The target is T-cell lymphoma invasion and metastasis 1 variant, from Homo sapiens.

Target sequence: GSSGSSGEIEICPKVTQSIHIEKSDTAADTYGFSLSSVEEDGIRRLYVNSVKETGLASKKGLKAGDEILEINNRAADALNSSMLKDFLSQPSLGLLVRTYPELEEGVESGPSSG

Starting minibinder sequence: GKNLNAFIVEFRMKKKNGKFKKFKFENFSQDEEDKLTEEQIKKLKEILKELGVDPDEIGLDKLPEKIQEIIKEIQ

A model of the two together, with the target as the first chain:
């Protein structure tokens, strides 16, 4: 007989998305997000750590937990703190991210819905 | 200009097989409200040292969110 636990697994495939943000379109001083690098066994990945609700990044669809694959056409693994400071100081920013697509919650309504 | 607020933390998480997996976490932000003092970073390191979350279950993409939750608790 089968052993081991199995739950229902809903797999939402991640997609790669390019995001372009312009500070010059607003009065904002920053793009409104923070990023984190996590290194495990010599493998380094870059993630969006937090996104300010009212910031430019949020308006462009950036979400906490998105993996940053590239910034300004440079791979995340090649970025250092000096490059990040420079890129985030510029009036525009290009990001290539891996993210879950926006999911619509099912319509929940009265008892007539089946 | 703008300064980049950054901190680095090395910590270990316990796998379900009883072994530890070592992580290096680095955070970058330009917002002043995200800045951590050296004391807060030290406290964060102490909490992460004792973190009992299984890394095989949490996933790397959820680790920054977990750490952010801890940061909010110490502020």
């Amino acid at each position: 007989g089968s052993s081991g636990s199995s739950g229902e697994i809903e797999i939402c495939p991640k997609v790669t998305q390019s995001i372009h943000i312009e500070k010059s379109d607003t009065a904002a001083d920053t793009y409104g997000f923070s990023l984190s690098s996590v290194e495990e066994d010599g493998i380094r990945r870059l993630y969006v750590n937090s996104v300010k609700e009212t910031g430019l990044a949020s308006k462009k669809g950036l979400k906490a937990g998105d993996e940053i694959l590239e910034i300004n056409n440079r791979a995340a693994d090649a970025l250092n703190s000096s490059m990040l400071k420079d890129f985030l100081s510029q009036p525009s920013l290009g990001l290539l991210v891996r993210t879950y697509p926006e999911l619509e919650e099912g319509v929940e309504s009265g008892p007539s819905s089946g | 200009g703008k300064n980049l607020n950054a901190f680095i933390v090395e910590f270990r998480m316990k796998k379900k097989n009883g072994k530890f997996k070592k992580f290096k976490f680095e955070n970058f932000s330009q917002d002043e409200e995200d800045k951590l003092t050296e004391e807060q970073i030290k406290k964060l390191k102490e909490i992460l040292k004792e973190l009992g979350v299984d890394p095989d279950e949490i996933g790397l993409d959820k680790l920054p969110e977990k750490i952010q939750e801890i940061i909010k608790e110490i502020q």

All structures and binding effects described here are predicted by computation, and none is measured in a lab.

The first trial makes two changes to the starting binder, Phe25Tyr and Lys43Ile. After them, the predicted affinity for the target is far lower. Phe25, on the binder's second strand, originally rests against target Ser36 and Val38, while Lys43, in its first helix, has no stable contact with the target. The variant cannot be placed on the target reliably, so there is no telling whether the added hydroxyl, the lost charge or their combination is responsible. The starting design remains the reference, meaning the best design so far and the one the next trial builds on.

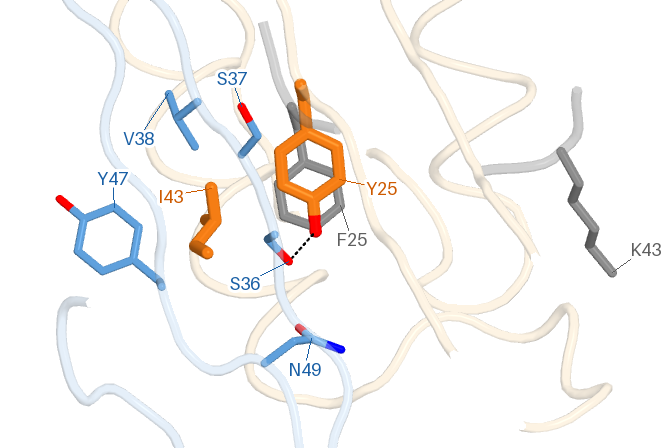
Phe25Tyr and Lys43Ile with target Ser36, Ser37, Val38, Tyr47 and Asn49, showing old side chains in gray, new ones in orange and target residues in blue. Throughout, dashed lines are the polar contacts of just the one model drawn; the text follows the consensus of the predictions, so the two can differ.

The second trial is Asn27Ile, also on the second strand. This variant's modelled grip on the target is looser than before. Binder Asn27 hydrogen bonds to target Ser36 and Asn49, whereas isoleucine can only lean against Asn49. Both partners are polar, so the likely cost is covering them with a hydrocarbon side chain that gives them nothing to bond to. The change is dropped.

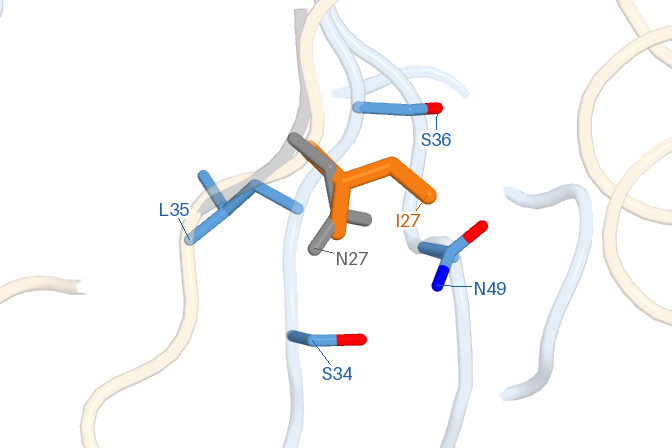
Asn27Ile beside target Ser34, Leu35, Ser36 and Asn49.

The third trial pairs Asn27Ile with the loop change Asp56Ser. Our model suggests that the pair hinders recognition of the target. Ile27 again gives up the hydrogen bonds and now only grazes target Leu35, Ser36 and Asn49. Ser56 brushes target Glu40, where the aspartate had no lasting contact, but that apparently does not make up for the loss. The reference stands.

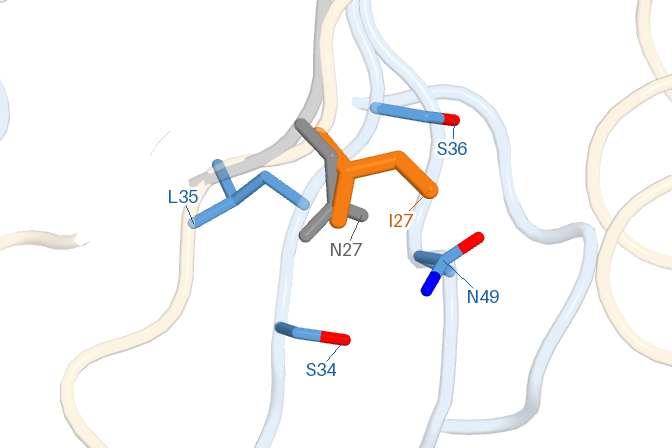
Asn27Ile in the variant that also carries Asp56Ser, with target Ser34, Leu35, Ser36 and Asn49.

The fourth trial moves to the binder's second helix with Leu60Ala and Asp61Leu. Predicted binding is far worse than that of the reference. Leu60 normally nestles against target Val38, Arg45 and Tyr47, and Asp61 touches the same tyrosine while forming a salt bridge with target Lys14. The variant has no dependable bound arrangement. Removing nonpolar bulk and a paired charge together plausibly unseats the helix, though this trial cannot divide the blame. Neither change is kept.

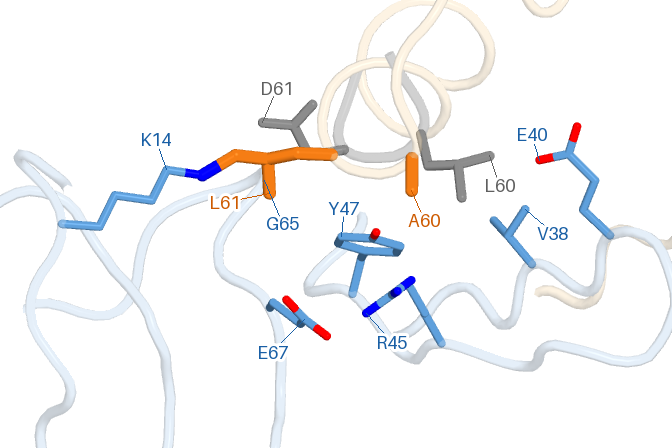
Leu60Ala and Asp61Leu among target residues including Lys14, Val38, Arg45 and Tyr47.

The fifth trial is Pro64Phe, in the same helix. After this change, the computed affinity is higher. Proline touches target Ser36, Val38 and Tyr47, and phenylalanine keeps those contacts while reaching on to target Val48, Asn49 and Gly65. Binder Asp61 also gains a hydrogen bond to target Tyr47. The ring's broader coverage seems to outweigh some losses in a binder loop, including the salt bridge from Glu33 to target Lys52. Taking a proline out of a helix may help too. This variant becomes the reference.

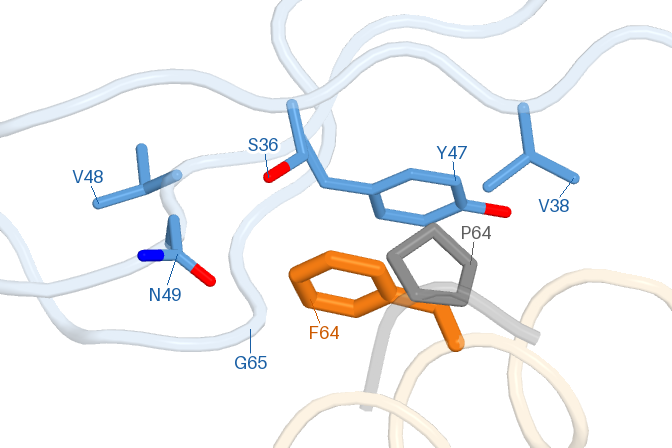
Pro64Phe with target Ser36, Val38, Tyr47, Val48, Asn49 and Gly65, with the old binder overlaid on the new pose.

The sixth trial combines Glu26Asn and Leu60Gln. The variant's predicted grip is far looser than before. Binder Glu26 hydrogen bonds to target Ser37, both backbone to backbone and through a side chain, and Leu60 lies against target Val38 and Arg45. No trustworthy complex emerges for the variant. Asparagine could in principle keep the backbone bond, which casts suspicion on the polar glutamine, but the two changes are not separated here. Both are discarded.

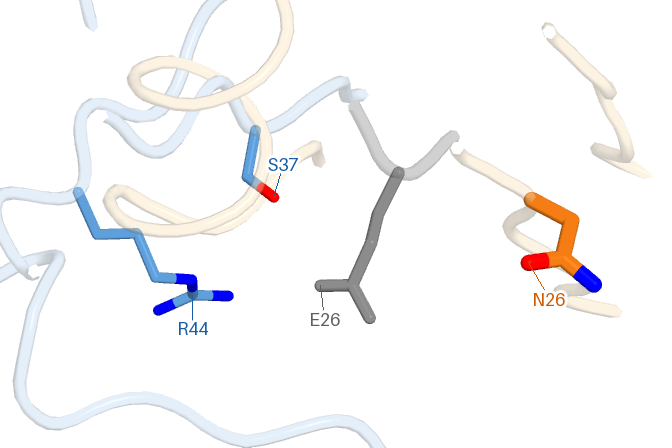
Glu26Asn near target Ser37 and Arg44, with the variant overlaid on the earlier design's pose.

The seventh trial is Leu51Phe. Our model suggests that it has little or no effect on recognition. Neither side chain at this loop position makes lasting contact with the target, which probably explains why the extra bulk is tolerated. Elsewhere, binder Lys21 gains a salt bridge to target Asp41 and binder Lys2 leaves target Thr30, with no evident net benefit. The reference keeps its leucine.

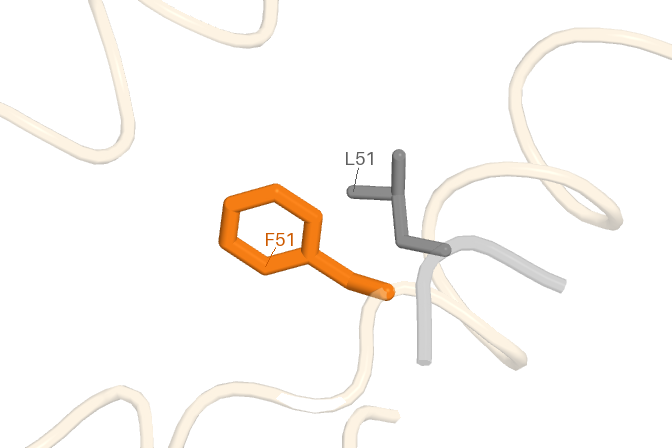
Leu51Phe, with no target residue near enough to be shown.

The eighth trial makes two loop changes, Asn3Tyr and Asp56Trp. Binding is expected to be worse than that of the reference. Asn3 only skims target Lys85, while Tyr3 contacts target Phe33 and Leu88 and hydrogen bonds to the Phe33 backbone. Trp56 removes a negative charge near target Glu40 but finds no stable contact itself. These look like gains, yet binder Leu4 loses its hold on target Leu84 and Lys85. That loss may outweigh them, although the contacts do not settle it. Neither change is carried forward.

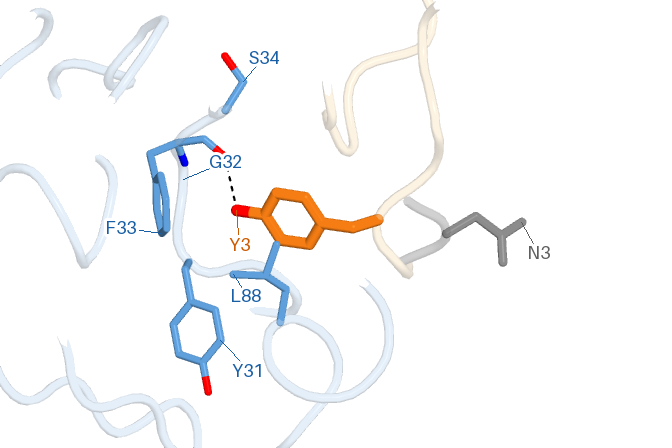
Asn3Tyr with target Tyr31, Gly32, Phe33, Ser34 and Leu88, with the old binder overlaid on the new pose.

The ninth trial is Leu60Lys alone. After it, the predicted affinity is far lower. The leucine's contacts with target Val38 and Arg45 give way to a complex that cannot be modelled with confidence. Lysine would put a positive charge beside that arginine while removing a branched nonpolar partner for the valine. Leu60 stays, and a need for hydrophobic bulk here would also fit the earlier variants carrying alanine and glutamine.

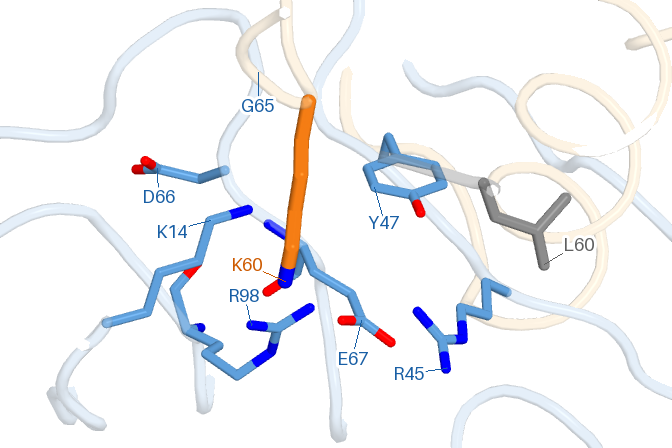
Leu60Lys near target residues including Lys14, Arg45, Tyr47 and Arg98, with the variant overlaid on the earlier design's pose.

The tenth trial combines Phe23Val, on the second strand, with the reversion Phe64Pro. The variant's computed grip is looser than before. Phe23 lies against target Glu40, whereas the smaller valine hardly reaches target Val38 and Glu39. Pro64 retreats from target Val48, Asn49 and Gly65, and binder Asp61 loses a hydrogen bond to target Tyr47. Both changes shrink an interface side chain, so either could contribute, and both rings stay in the reference.

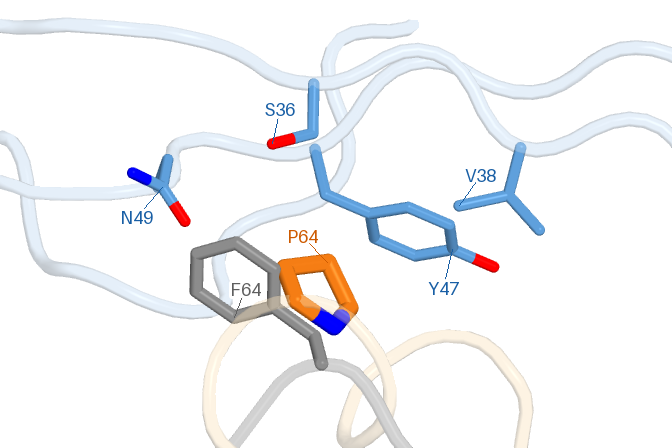
Phe64Pro with target Ser36, Val38, Tyr47 and Asn49, with the old binder overlaid on the new pose.

The eleventh trial is Asp31Gly, in the loop after the second strand. Predicted binding is roughly on par with that of the reference. Glycine gives up the salt bridge to target Lys52, while binder Asp34 picks up a hydrogen bond to target Ser50. Either the new bond compensates or the bridge is worth little, as is common in flexible loops where water competes for the charges. Asp31 is retained.

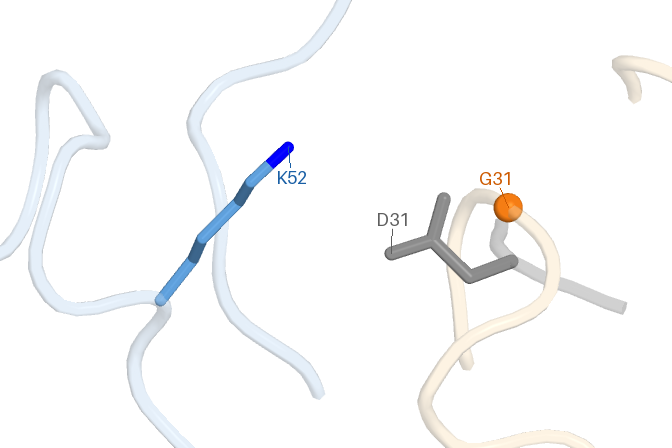
Asp31Gly beside target Lys52.

The twelfth trial is Asp61Val. After this change, the modelled affinity is lower. In the reference, Asp61 forms salt bridges with target Lys14, Arg45 and Arg98 and hydrogen bonds with target Tyr47. Valine loses all of that and merely grazes target Gly65. A carboxylate appears well matched to this basic patch, even with target Glu67 nearby, and the aspartate stays.

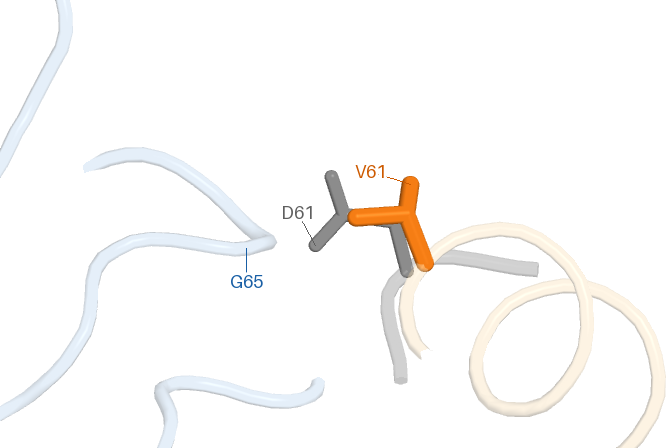
Asp61Val near target Gly65, with the old binder overlaid on the new pose.

The thirteenth trial is Leu63Ser, also in the second helix. The variant's grip is predicted to be looser than before. Leu63 has only a glancing contact with target Val38, and serine makes a new hydrogen bond to target Glu40, so the local contacts do not explain the result. Binder Glu26 does lose a hydrogen bond to target Ser37, and serine's weaker helix preference might also matter. The change is set aside.

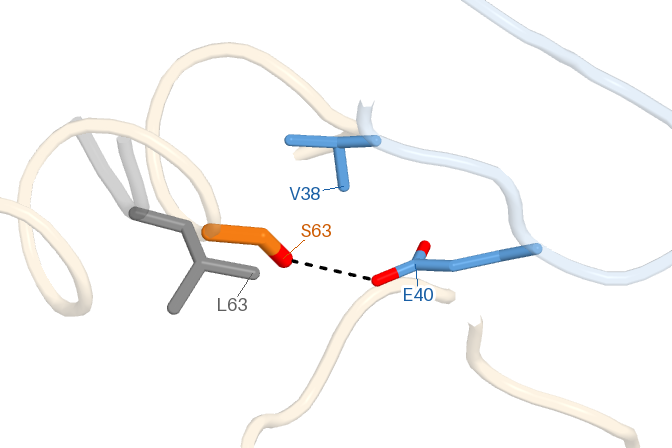
Leu63Ser with target Val38 and Glu40.

The fourteenth trial combines Phe25Tyr with the loop change Lys35Leu. Our model suggests that together they enhance recognition of the target. Tyr25 stays against target Ser36, lets go of target Val38, and adds hydrogen bonds to target Ser36 and Asn49. Binder position 35 has no lasting target contact before or after. The hydroxyl is the more visible explanation, but it is not tested alone. Phe25Tyr also appeared in the first trial, so its companion change or the surrounding design evidently matters. Both changes enter the new reference.

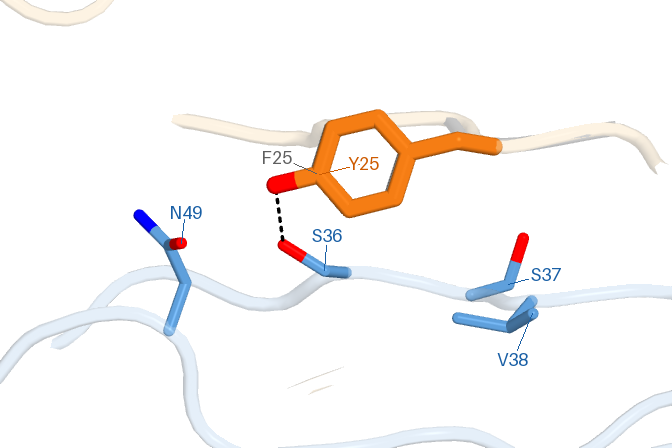
Phe25Tyr with target Ser36, Ser37, Val38 and Asn49.

The fifteenth trial makes Ala6Val, on the first strand, and Asn27Thr. Computed binding is better than that of the reference. Val6 just reaches target Ser81, where alanine had no stable contact. Thr27 loses the hydrogen bond to target Asn49 but, unlike isoleucine, keeps one to target Ser36. Binder Tyr25 and Leu63 now settle against target Val38, although binder Phe64 leaves target Ser36 and Gly65 and binder Asp61 leaves target Lys14. Valine and threonine both favor strands and may firm up the binder's sheet, but neither can be credited alone. Both are carried forward.

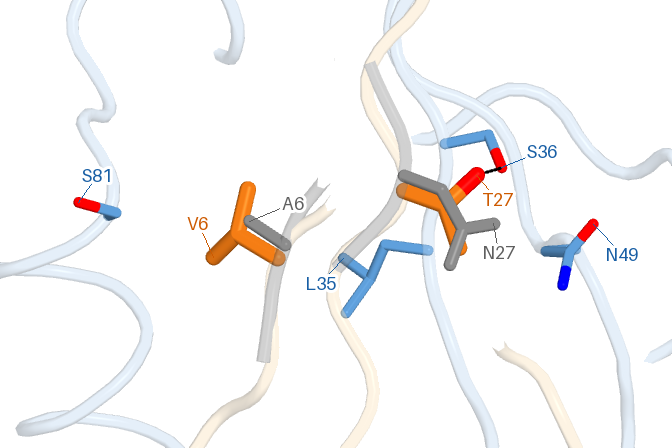
Asn27Thr and Ala6Val with target Leu35, Ser36, Asn49 and Ser81.

The sixteenth trial is Phe64Pro by itself. After it, the predicted affinity is far lower. Phe64 rests on target Val38 and Tyr47, while proline now makes no lasting contact at all. Binder Tyr25 and Thr27 also lose their hydrogen bonds to target Ser36, and binder Lys21 loses its salt bridge to target Asp41. This suggests that the ring helps seat the strand as well as its own helix, and Phe64 is kept.

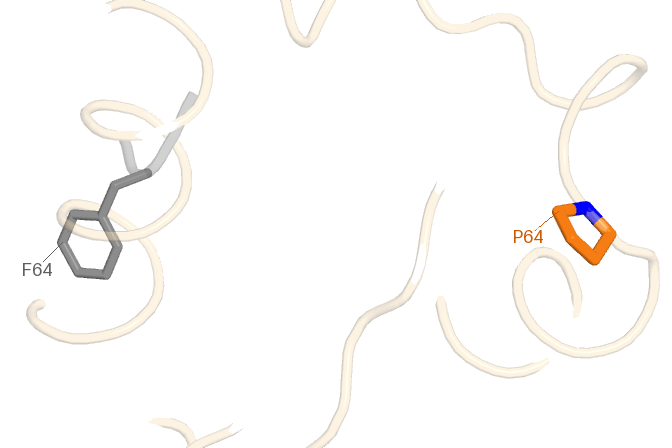
Phe64Pro, with no target residue near enough to be shown.

The best design overall comes from the fifteenth trial and carries Ala6Val, Phe25Tyr, Asn27Thr, Lys35Leu and Pro64Phe. It is predicted to bind far better than the start, with a confidently modelled interface.

Final sequence: GKNLNVFIVEFRMKKKNGKFKKFKYETFSQDEEDLLTEEQIKKLKEILKELGVDPDEIGLDKLFEKIQEIIKEIQ

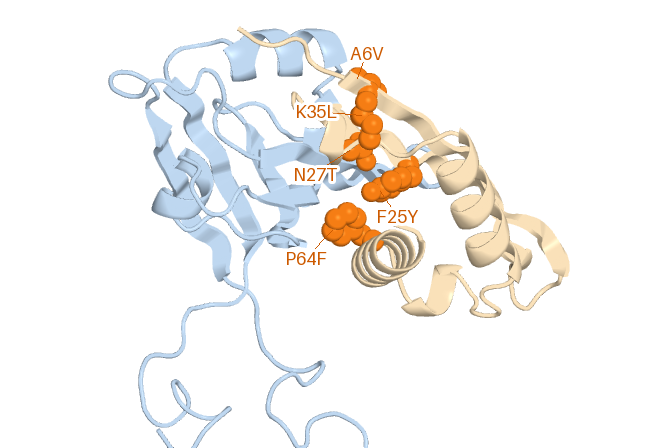
The whole final complex, with the target in pale blue, the binder in pale orange and the side chains that differ from the start as orange spheres.

For this target, the predictions favor a binder strand whose backbone, at positions 24, 26 and 28, pairs with target Glu39, Ser37 and Leu35. Side chains facing target Ser36 do best when they can hydrogen bond, as Tyr25 and Thr27 do, though each arrived with a companion change. Binder Leu4 and Phe28 add nonpolar cover around target Leu84.

On the binder's second helix, the predictions favor leucine at 60 against target Val38 and Arg45, aspartate at 61 facing the basic patch, leucine at 63, and an aromatic ring at 64 over target Val38 and Tyr47. They argue against small, polar or positive residues at 60, nonpolar ones at 27 or 61, serine at 63 and proline at 64. Single loop changes at 31 and 51 make little predicted difference, and a new contact is worth having only if the rest of the interface does not lose more in exchange.